User: Which surface of the target does this nanobody cover? The target is a polymerase beta nucleotidyltransferase domain-containing protein from Candidatus Nitrosacidococcus.

Target sequence: MLDIQHLQIKFSDGINYLKQNIPDLWSVYVFGSQATGDVWKESDIDLAVLASQPLEELYRYKLQEELIEIFKQEVDLVDLKTVSTVFCMEIINKGQRLFVADSELLDVEFFEDRVFVDYARLNEERAGILTDIYQRGNIY

Starting nanobody: QVQLQESGGGLVQAGGSLRLSCAASGSTVSGNPVTWYRQAPGKQREWVATMLVTGSTVYASSVEGRFTLSRDNAKNTVYLQMNSLKPEDTAVYYCNLYDDGVNYWGQGTQVTVSS

Folding the sequences together gives this model.
């Protein structure tokens, strides 16, 4: 992974734009190839946001269009409150948290903890289903 | 002290038009995003439209093509032009200005569209 200070500098214009235009923004993450350092010159920028409320879909698309103009390359903007638990876990675990509002750190940590709990529950449900299938398959 | 004053609400027949105004003091409409929300009785507050810092506008699908945002920086005011009004647009309309992590709200203005 790249150094977080390098990533914060690299994406600072986008982070500042999101801070200005998303009311009650809690945090911003980079994920995908930009977070892992496995980038090519034309690699997409993958950003995720977490705010107090889910973004309206058309609003999110508009912000994404504006970020493309800011960075002059393709940007995917994800709202962590509207995507699957599995995708949230991927972003939180493998991405980098580039910004957190000082007053919202506890809310961010609570959200991230909730994603972890929900992800663990999904894995327990999958394991229980597999165990039940094996037990039934052993019936003589 | 940031203050917002909405005006321009009223009673109008379906198909009619109204223009709402949101006048700001203590902050600027040119440097901060300004958003209109609405709330009908017994319903949750609904996003209507936003003027972004860049001056770009974005609208909820229910109002796109009928409502238009504009701003007058000299008067520090954002306008919501509402055309082809429907009874479903009946609500209290609230202006929001988001400045440096703080949401500022107006008192709201009533819009009533009769059928």
């Amino acid at each position: 992974m790249l150094d977080i200070q390098h990533l914060q500098i690299k994406f600072s214009d986008g982070i500042n734009y999101l801070k200005q235009n998303i009311p009650d923004l809690w945090s911003v993450y980079v994920f995908g190839s930009q977070a892992t350092g496995d980038v090519w010159k034309e690699s997409d920028i993958d950003l995720a946001v977490l705010a107090s409320q889910p973004l309206e879909e058309l609003y999110r698309y508009k912000l994404q269009e504006e970020l493309i103009e800011i960075f002059k390359q393709e940007v995917d903007l994800v709202d962590l409150k509207t995507v699957s638990t599995v995708f949230c876990m991927e972003i939180i675990n493998k991405g980098q948290r580039l910004f957190v509002a000082d007053s919202e750190l506890l809310d961010v940590e609570f959200f991230e903890d909730r994603v972890f709990v929900d992800y663990a529950r999904l894995n327990e449900e999958r394991a229980g289903i597999l165990t039940d299938i094996y037990q039934r398959g052993n019936i003589y | 002290q940031v203050q917002l004053q909405e005006s321009g609400g009223g009673l109008v027949q379906a198909g009619g038009s109204l223009r709402l105004s949101c006048a700001a003091s203590g902050s600027t409409v040119s440097g901060n995003p300004v958003t209109w929300y609405r709330q009908a009785p017994g319903k949750q507050r609904e996003w209507v439209a936003t003027m972004l810092v860049t001056g770009s506008t974005v609208y909820a699908s229910s109002v796109e093509g009928r409502f238009t945002l504009s701003r007058d920086n000299a008067k520090n005011t954002v306008y919501l032009q509402m055309n082809s009004l429907k009874p479903e647009d009946t609500a209290v309309y609230y202006c929001n200005l988001y400045d440096d992590g703080v949401n500022y709200w107006g008192q709201g203005t009533q819009v009533t569209v009769s059928s």

Model: It covers a mostly helical patch, with the target's Gln20, Asn21, Pro23 and Asp24 on one side and Leu58, Tyr59, Lys62, Leu63 and Glu66 on the other. Numbering is sequential along each chain, without an antibody scheme. All structures and binding changes here come from a computational model, and none is measured.

User: Take the starting nanobody as the parent sequence. Is a candidate with Ser56 to Phe and Tyr98 to Gln a better binder?

Model: No, it is predicted to be far poorer. In the parent, Ser56 in CDR2 hydrogen-bonds to the target's Glu66, while Tyr98 in CDR3 rests against Ile22 and Pro23 and hydrogen-bonds to the Asp24 backbone. The candidate has no reliable pose, and either substitution could be responsible.

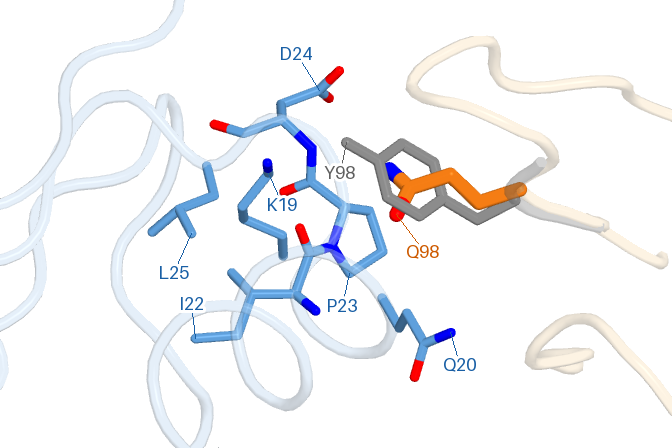
Tyr98 to Gln overlaid on the parent's pose near the target's Ile22, Pro23 and Asp24, with the old side chain gray, the new one orange and target residues blue. Each close-up shows one of several predicted models, with close polar atoms joined by dashes; only those that persist from model to model count as bonds in the text.

User: Does combining Ser56 to Val, Val58 to Asp and Tyr98 to Leu hurt or help?

Model: It hurts badly in the prediction, leaving no dependable pose. The binder's Val58, in CDR2, normally nestles against the target's Leu58, Tyr59 and Lys62. Burying a charge there could be costly, but the other substitutions cloud the cause.

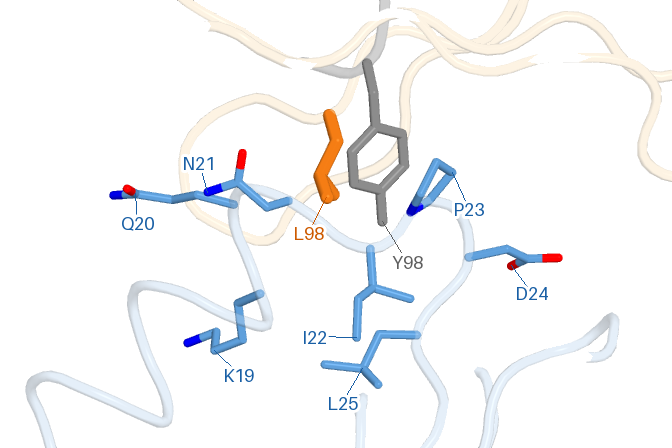
Tyr98 to Leu near the target's Ile22, Pro23 and Asp24.

User: Do the binder's Tyr59 to Phe and Tyr98 to Arg together represent an improvement?

Model: No, a large predicted regression. The binder's Tyr59, in CDR2, only grazes the target's Leu58, and Phe keeps its ring. Replacing Tyr98 seems the more disruptive change, though it is not isolated and no convincing pose emerges.

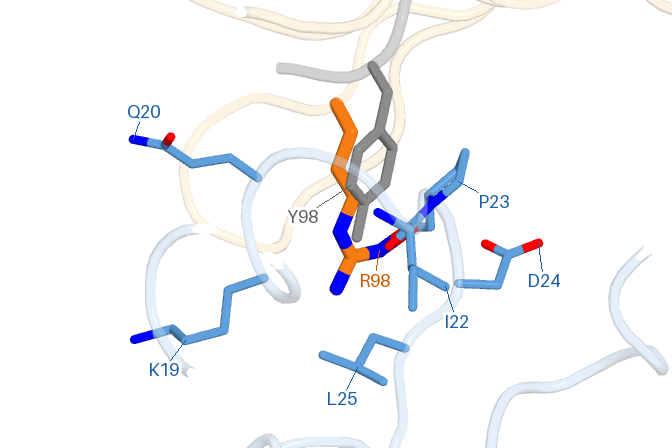
Tyr98 to Arg near the target's Ile22, Pro23 and Asp24.

User: Rate Tyr98 to Glu on its own.

Model: Very harmful, most likely: the model cannot settle on a pose. This substitution alone removes the ring lying against the target's Ile22 and Pro23. Aromatic rings pack well on proline, so losing that fit may also explain the earlier failures.

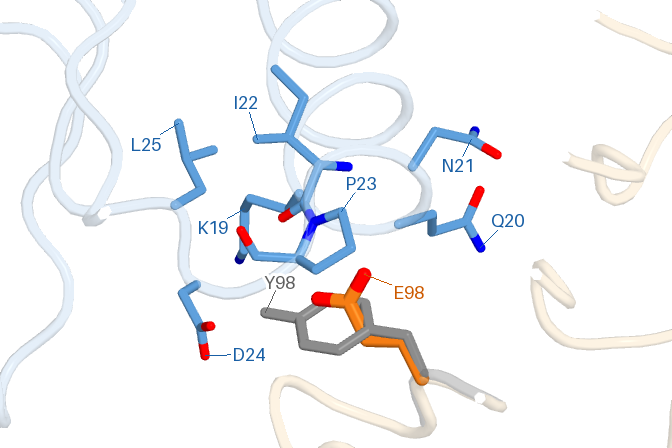
Tyr98 to Glu overlaid on the parent's pose near the target's Ile22, Pro23 and Asp24.

User: Is binding lost with Thr50 to Pro?

Model: Yes, predicted binding declines steeply. Thr50 in CDR2 sits against the target's Tyr59, and the candidate has no trustworthy pose. Proline lacks a backbone NH and restricts the chain, so it may distort the strand supporting this contact.

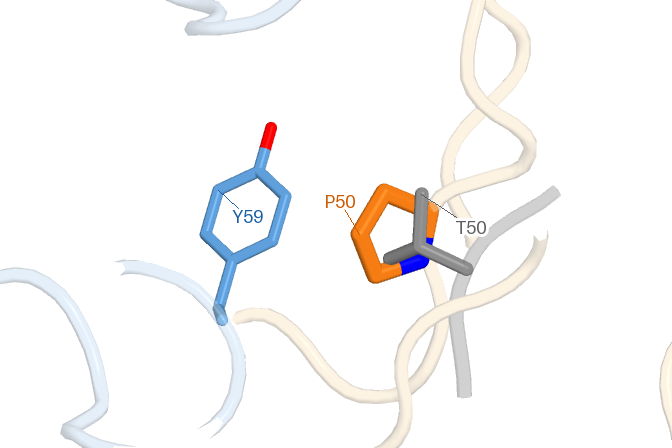
Thr50 to Pro beside the target's Tyr59.

User: Is the Asn103 to Arg version a better binder than the parent sequence?

Model: No, it is expected to be much poorer. Asn103 in CDR3 hydrogen-bonds to the target's Asp24. Arg could in principle form a salt bridge there, yet no credible pose appears. Its long, charged side chain may fit poorly.

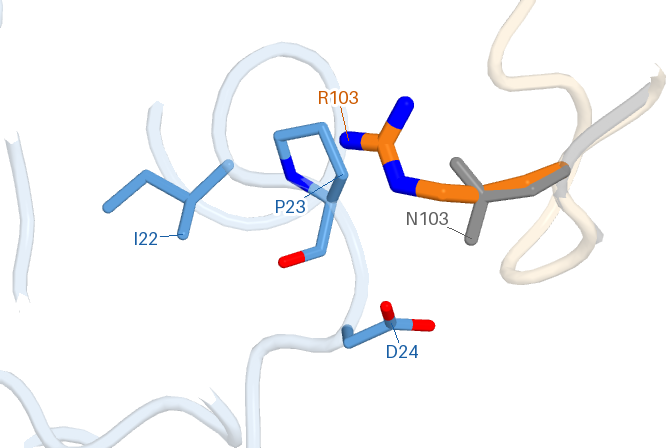
Asn103 to Arg overlaid on the parent's pose near the target's Ile22, Pro23 and Asp24.

User: Does Pro33 to Arg with Thr57 to Ser hurt or help?

Model: It helps predicted binding, and this candidate becomes the parent sequence. Pro33 in CDR1 leans on the target's Gln20. Arg reaches further, hydrogen-bonding to the Gln20 backbone and lying along Asn21 and Pro23, although the binder's Tyr98 loses its original contacts. Position 57 in CDR2 just brushes the target's Lys62 either way. The contacts point toward Arg33, but the pair is judged together.

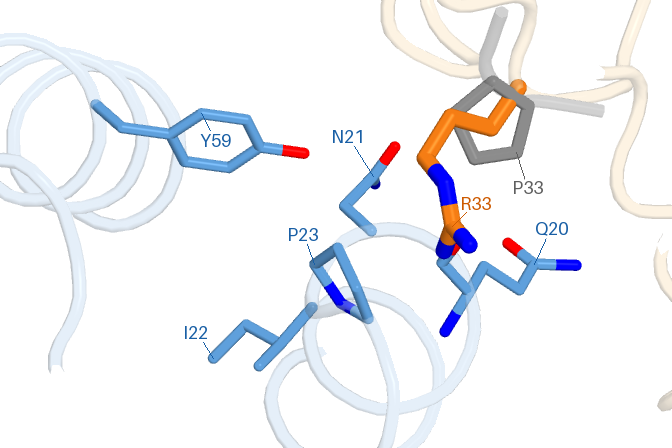
Pro33 to Arg near the target's Gln20, Asn21, Pro23 and Tyr59.

User: Does Asn32 to Lys represent an improvement?

Model: Yes, a predicted improvement, and it joins the parent sequence. Neither side chain at this CDR1 position makes a lasting contact with the target, so the contacts do not explain the gain.

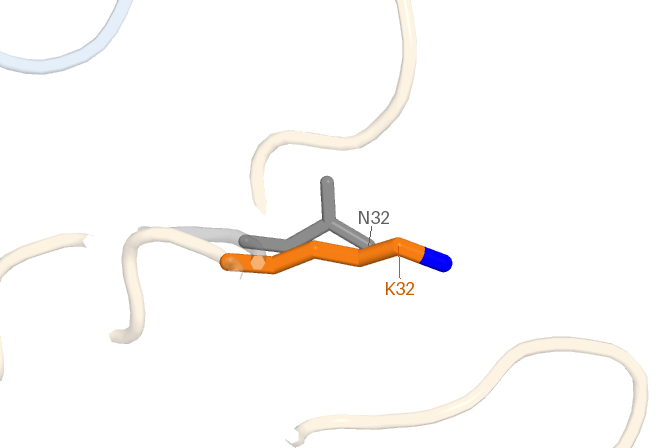
Asn32 to Lys, with no target residue close enough to be drawn.

User: How would you rate Leu52 to Ser?

Model: Strongly harmful, according to the model. Leu52 in CDR2 fits among the target's Asn21, Tyr59 and Leu63, bridging both sides of the patch. With Ser there is no reliable pose, probably because a small polar side chain leaves that largely hydrophobic space unfilled.

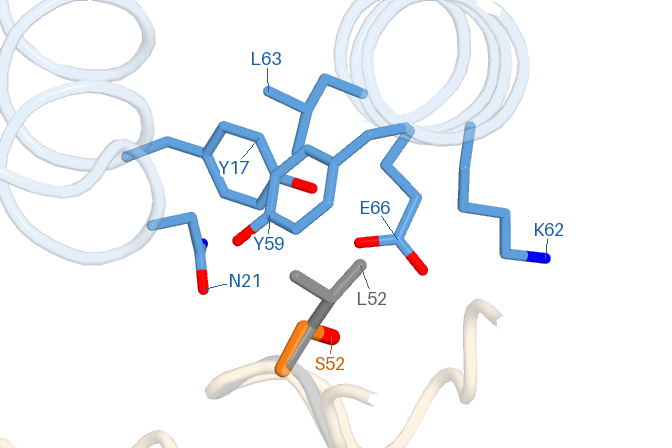
Leu52 to Ser overlaid on the parent's pose among the target's Asn21, Tyr59 and Leu63.

User: Is binding lost with Ser57 to Thr?

Model: No, predicted binding is about the same, and the parent keeps Ser. Both residues carry a hydroxyl and only skim the target's Lys62, so the extra methyl seems unimportant. This also suggests that Arg33 drives the earlier paired gain.

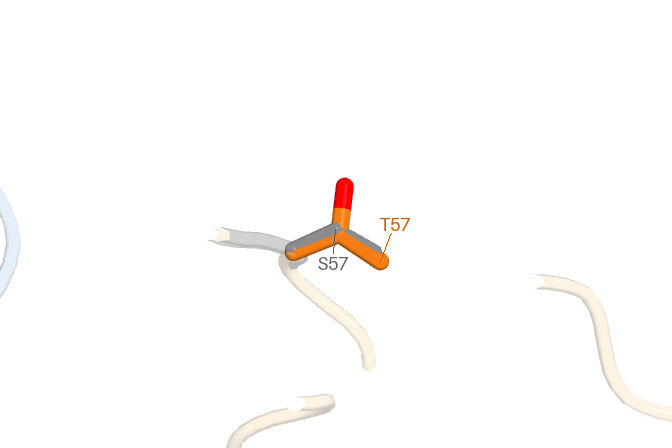
Ser57 to Thr, with no target residue near enough to show.

User: Is the binder better with Ser56 to Trp, Tyr59 to Arg and Tyr98 to Lys?

Model: No, it is modelled as far poorer, and it docks differently. Trp56 has no steady contact in place of the bond to the target's Glu66, and Arg59 grazes Ala120 instead of Leu58. Tyr98 lightly touches Lys19 and Gln20 in this parent, whereas Lys98 bonds to the Ile92 backbone and forms a salt bridge with Glu112. Attractive contacts on another surface need not mean a better design.

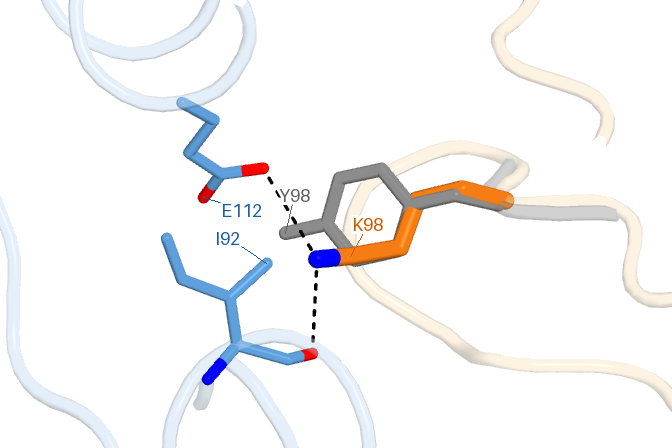
Tyr98 to Lys near the target's Ile92 and Glu112, with the parent overlaid on the candidate's pose.

User: Do Ser56 to Gly, Ser57 to Thr and Asn103 to Ile hurt or help?

Model: They help in the prediction, and all three enter the parent sequence. Gly56 gives up the hydrogen bond to the target's Glu66, only brushing it and Lys62, while Thr57 stays at the fringe. Asn103 has no steady contact in the outgoing parent, but Ile103 rests on the target's Pro23, a good hydrophobic match. The binder's Arg33 trades its bond to the Gln20 backbone for bonds to the target's Asn21 backbone and Tyr59, and Leu52 gains contact with Lys62. Since Thr57 alone is neutral, Gly56, Ile103 or the combination probably accounts for the gain.

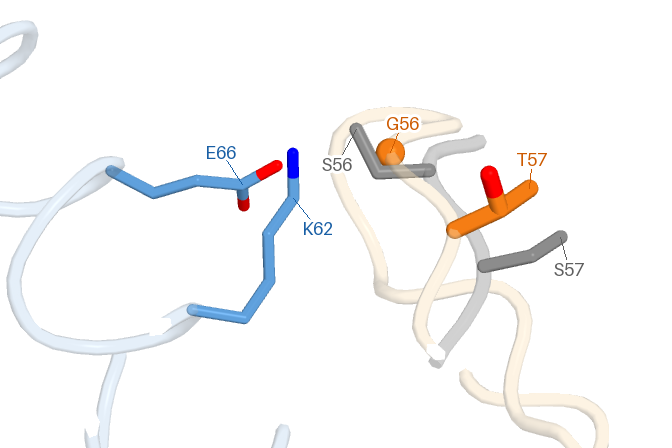
Ser56 to Gly and Ser57 to Thr near the target's Lys62 and Glu66.

User: Is Gly56 to Leu with Tyr98 to Ile an improvement?

Model: No, a large computed regression, with a different pose. The parent's Tyr98 now lies against the target's Gln20 and Pro23, whereas Ile98 merely grazes Arg97, Glu109 and Glu112. Leu56 leaves Lys62 and Glu66 for a faint contact with Val117. Added bulk at 56, the missing ring at 98, or both could be the cause.

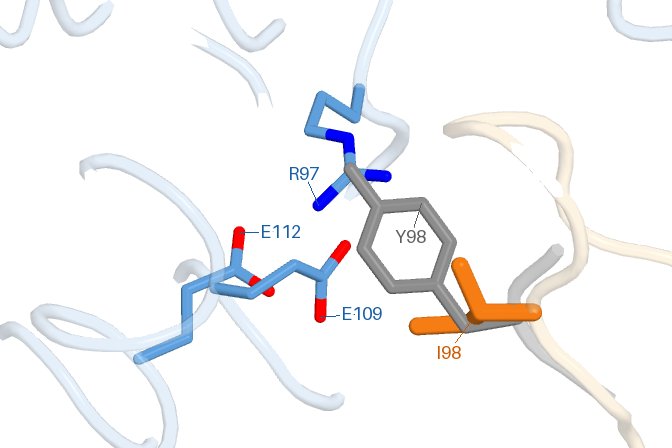
Tyr98 to Ile near the target's Arg97, Glu109 and Glu112, with the parent overlaid on the candidate's pose.

User: Rate Thr54 to Asp.

Model: Very harmful, most likely, going by the prediction. Thr54 in CDR2 sits against the target's Tyr17 and Glu66 and hydrogen-bonds to the latter. Asp replaces that hydroxyl donor with a negative charge, which probably repels Glu66. The binder adopts another pose, with Asp54 forming a salt bridge to the target's Lys72.

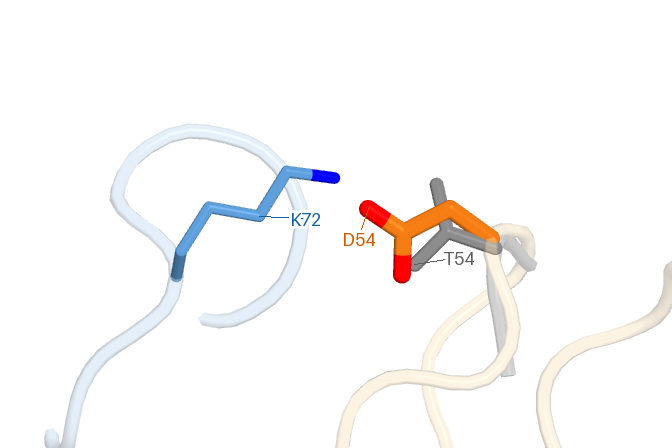
Thr54 to Asp beside the target's Lys72, with the parent overlaid on the candidate's pose.

User: Is binding lost with Thr57 to Ala?

Model: Yes, predicted binding falls sharply. The pose shifts, position 57 loses its light touch on the target's Lys62, and the binder's Leu52 also parts from Lys62. So faint a contact hardly explains the drop. Since Ser and Thr both serve, their hydroxyl may help shape CDR2.

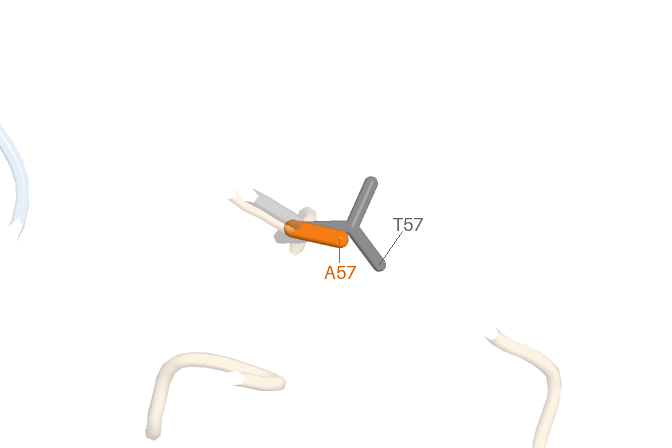
Thr57 to Ala, with the parent overlaid on the candidate's pose and no target residue close enough to be drawn.

User: Is the binder better with Val53 to Leu, Tyr59 to Gly and Tyr98 to Ser?

Model: No, it is predicted to be poorer, and the pose changes. Val53 in CDR2 fits against the target's Tyr17, Gln20 and Asn21, with a backbone hydrogen bond to Asn21. Leu53 instead meets Phe110 and bonds through its backbone to Asp113. Gly59 grazes the target's Ala120 rather than Leu58, and Ser98 leaves Gln20 and Pro23 to hydrogen-bond with Arg97 and Glu109. No single substitution can be blamed.

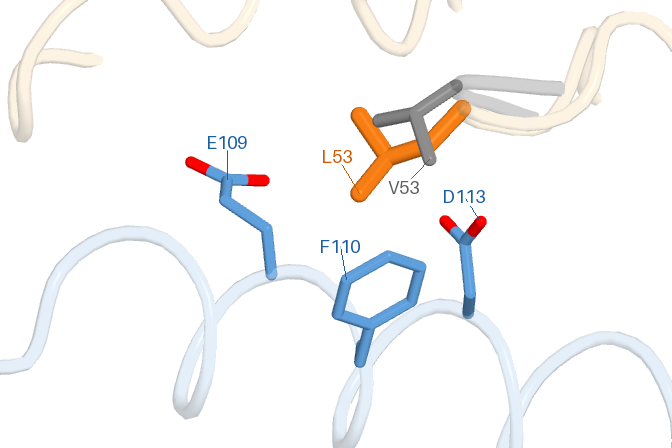
Val53 to Leu near the target's Glu109, Phe110 and Asp113, with the parent overlaid on the candidate's pose.

User: Which design is best overall?

Model: The one carrying Asn32 to Lys, Pro33 to Arg, Ser56 to Gly and Asn103 to Ile, with position 57 back at its original Thr. It is predicted to bind far better than the start, with a confidently modelled interface.

Final nanobody: QVQLQESGGGLVQAGGSLRLSCAASGSTVSGKRVTWYRQAPGKQREWVATMLVTGGTVYASSVEGRFTLSRDNAKNTVYLQMNSLKPEDTAVYYCNLYDDGVIYWGQGTQVTVSS

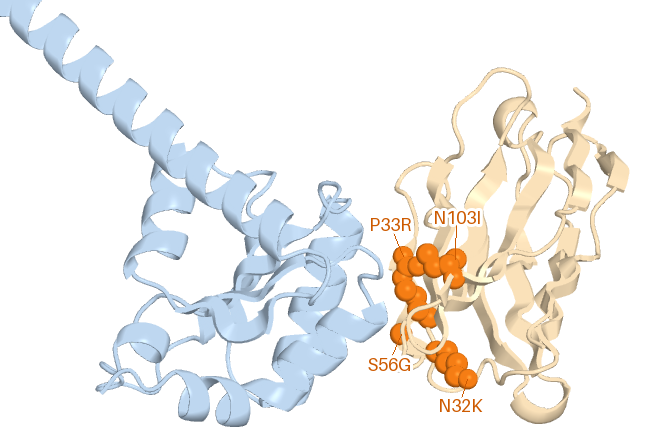
The final complex, with the target pale blue, the binder pale orange and side chains that differ from the start as orange spheres.

User: What does this target want from a binder?

Model: The predictions favor a largely hydrophobic center around the target's Tyr59, supplied by the binder's framework Trp47 with Thr50, Leu52 and Val58. Beside it, they favor compact Val53 against the target's Asn21 and a neutral hydrogen-bond donor, Thr54, facing Glu66. Arg33 offers the reach to bond with the target's Asn21 backbone and Tyr59, while aromatic Tyr98 and nonpolar Ile103 cover Pro23. They also favor Lys32, for reasons the contacts do not reveal, a small residue at 56, and Ser or Thr at 57.

They disfavor Pro at 50, Ser at 52, Asp at 54, Ala at 57 and Arg at 103. Every candidate that replaces Tyr98 fares worse, though only Glu is tried alone. Bulk at 56 and charge at 58 also look risky, but appear only alongside a Tyr98 substitution.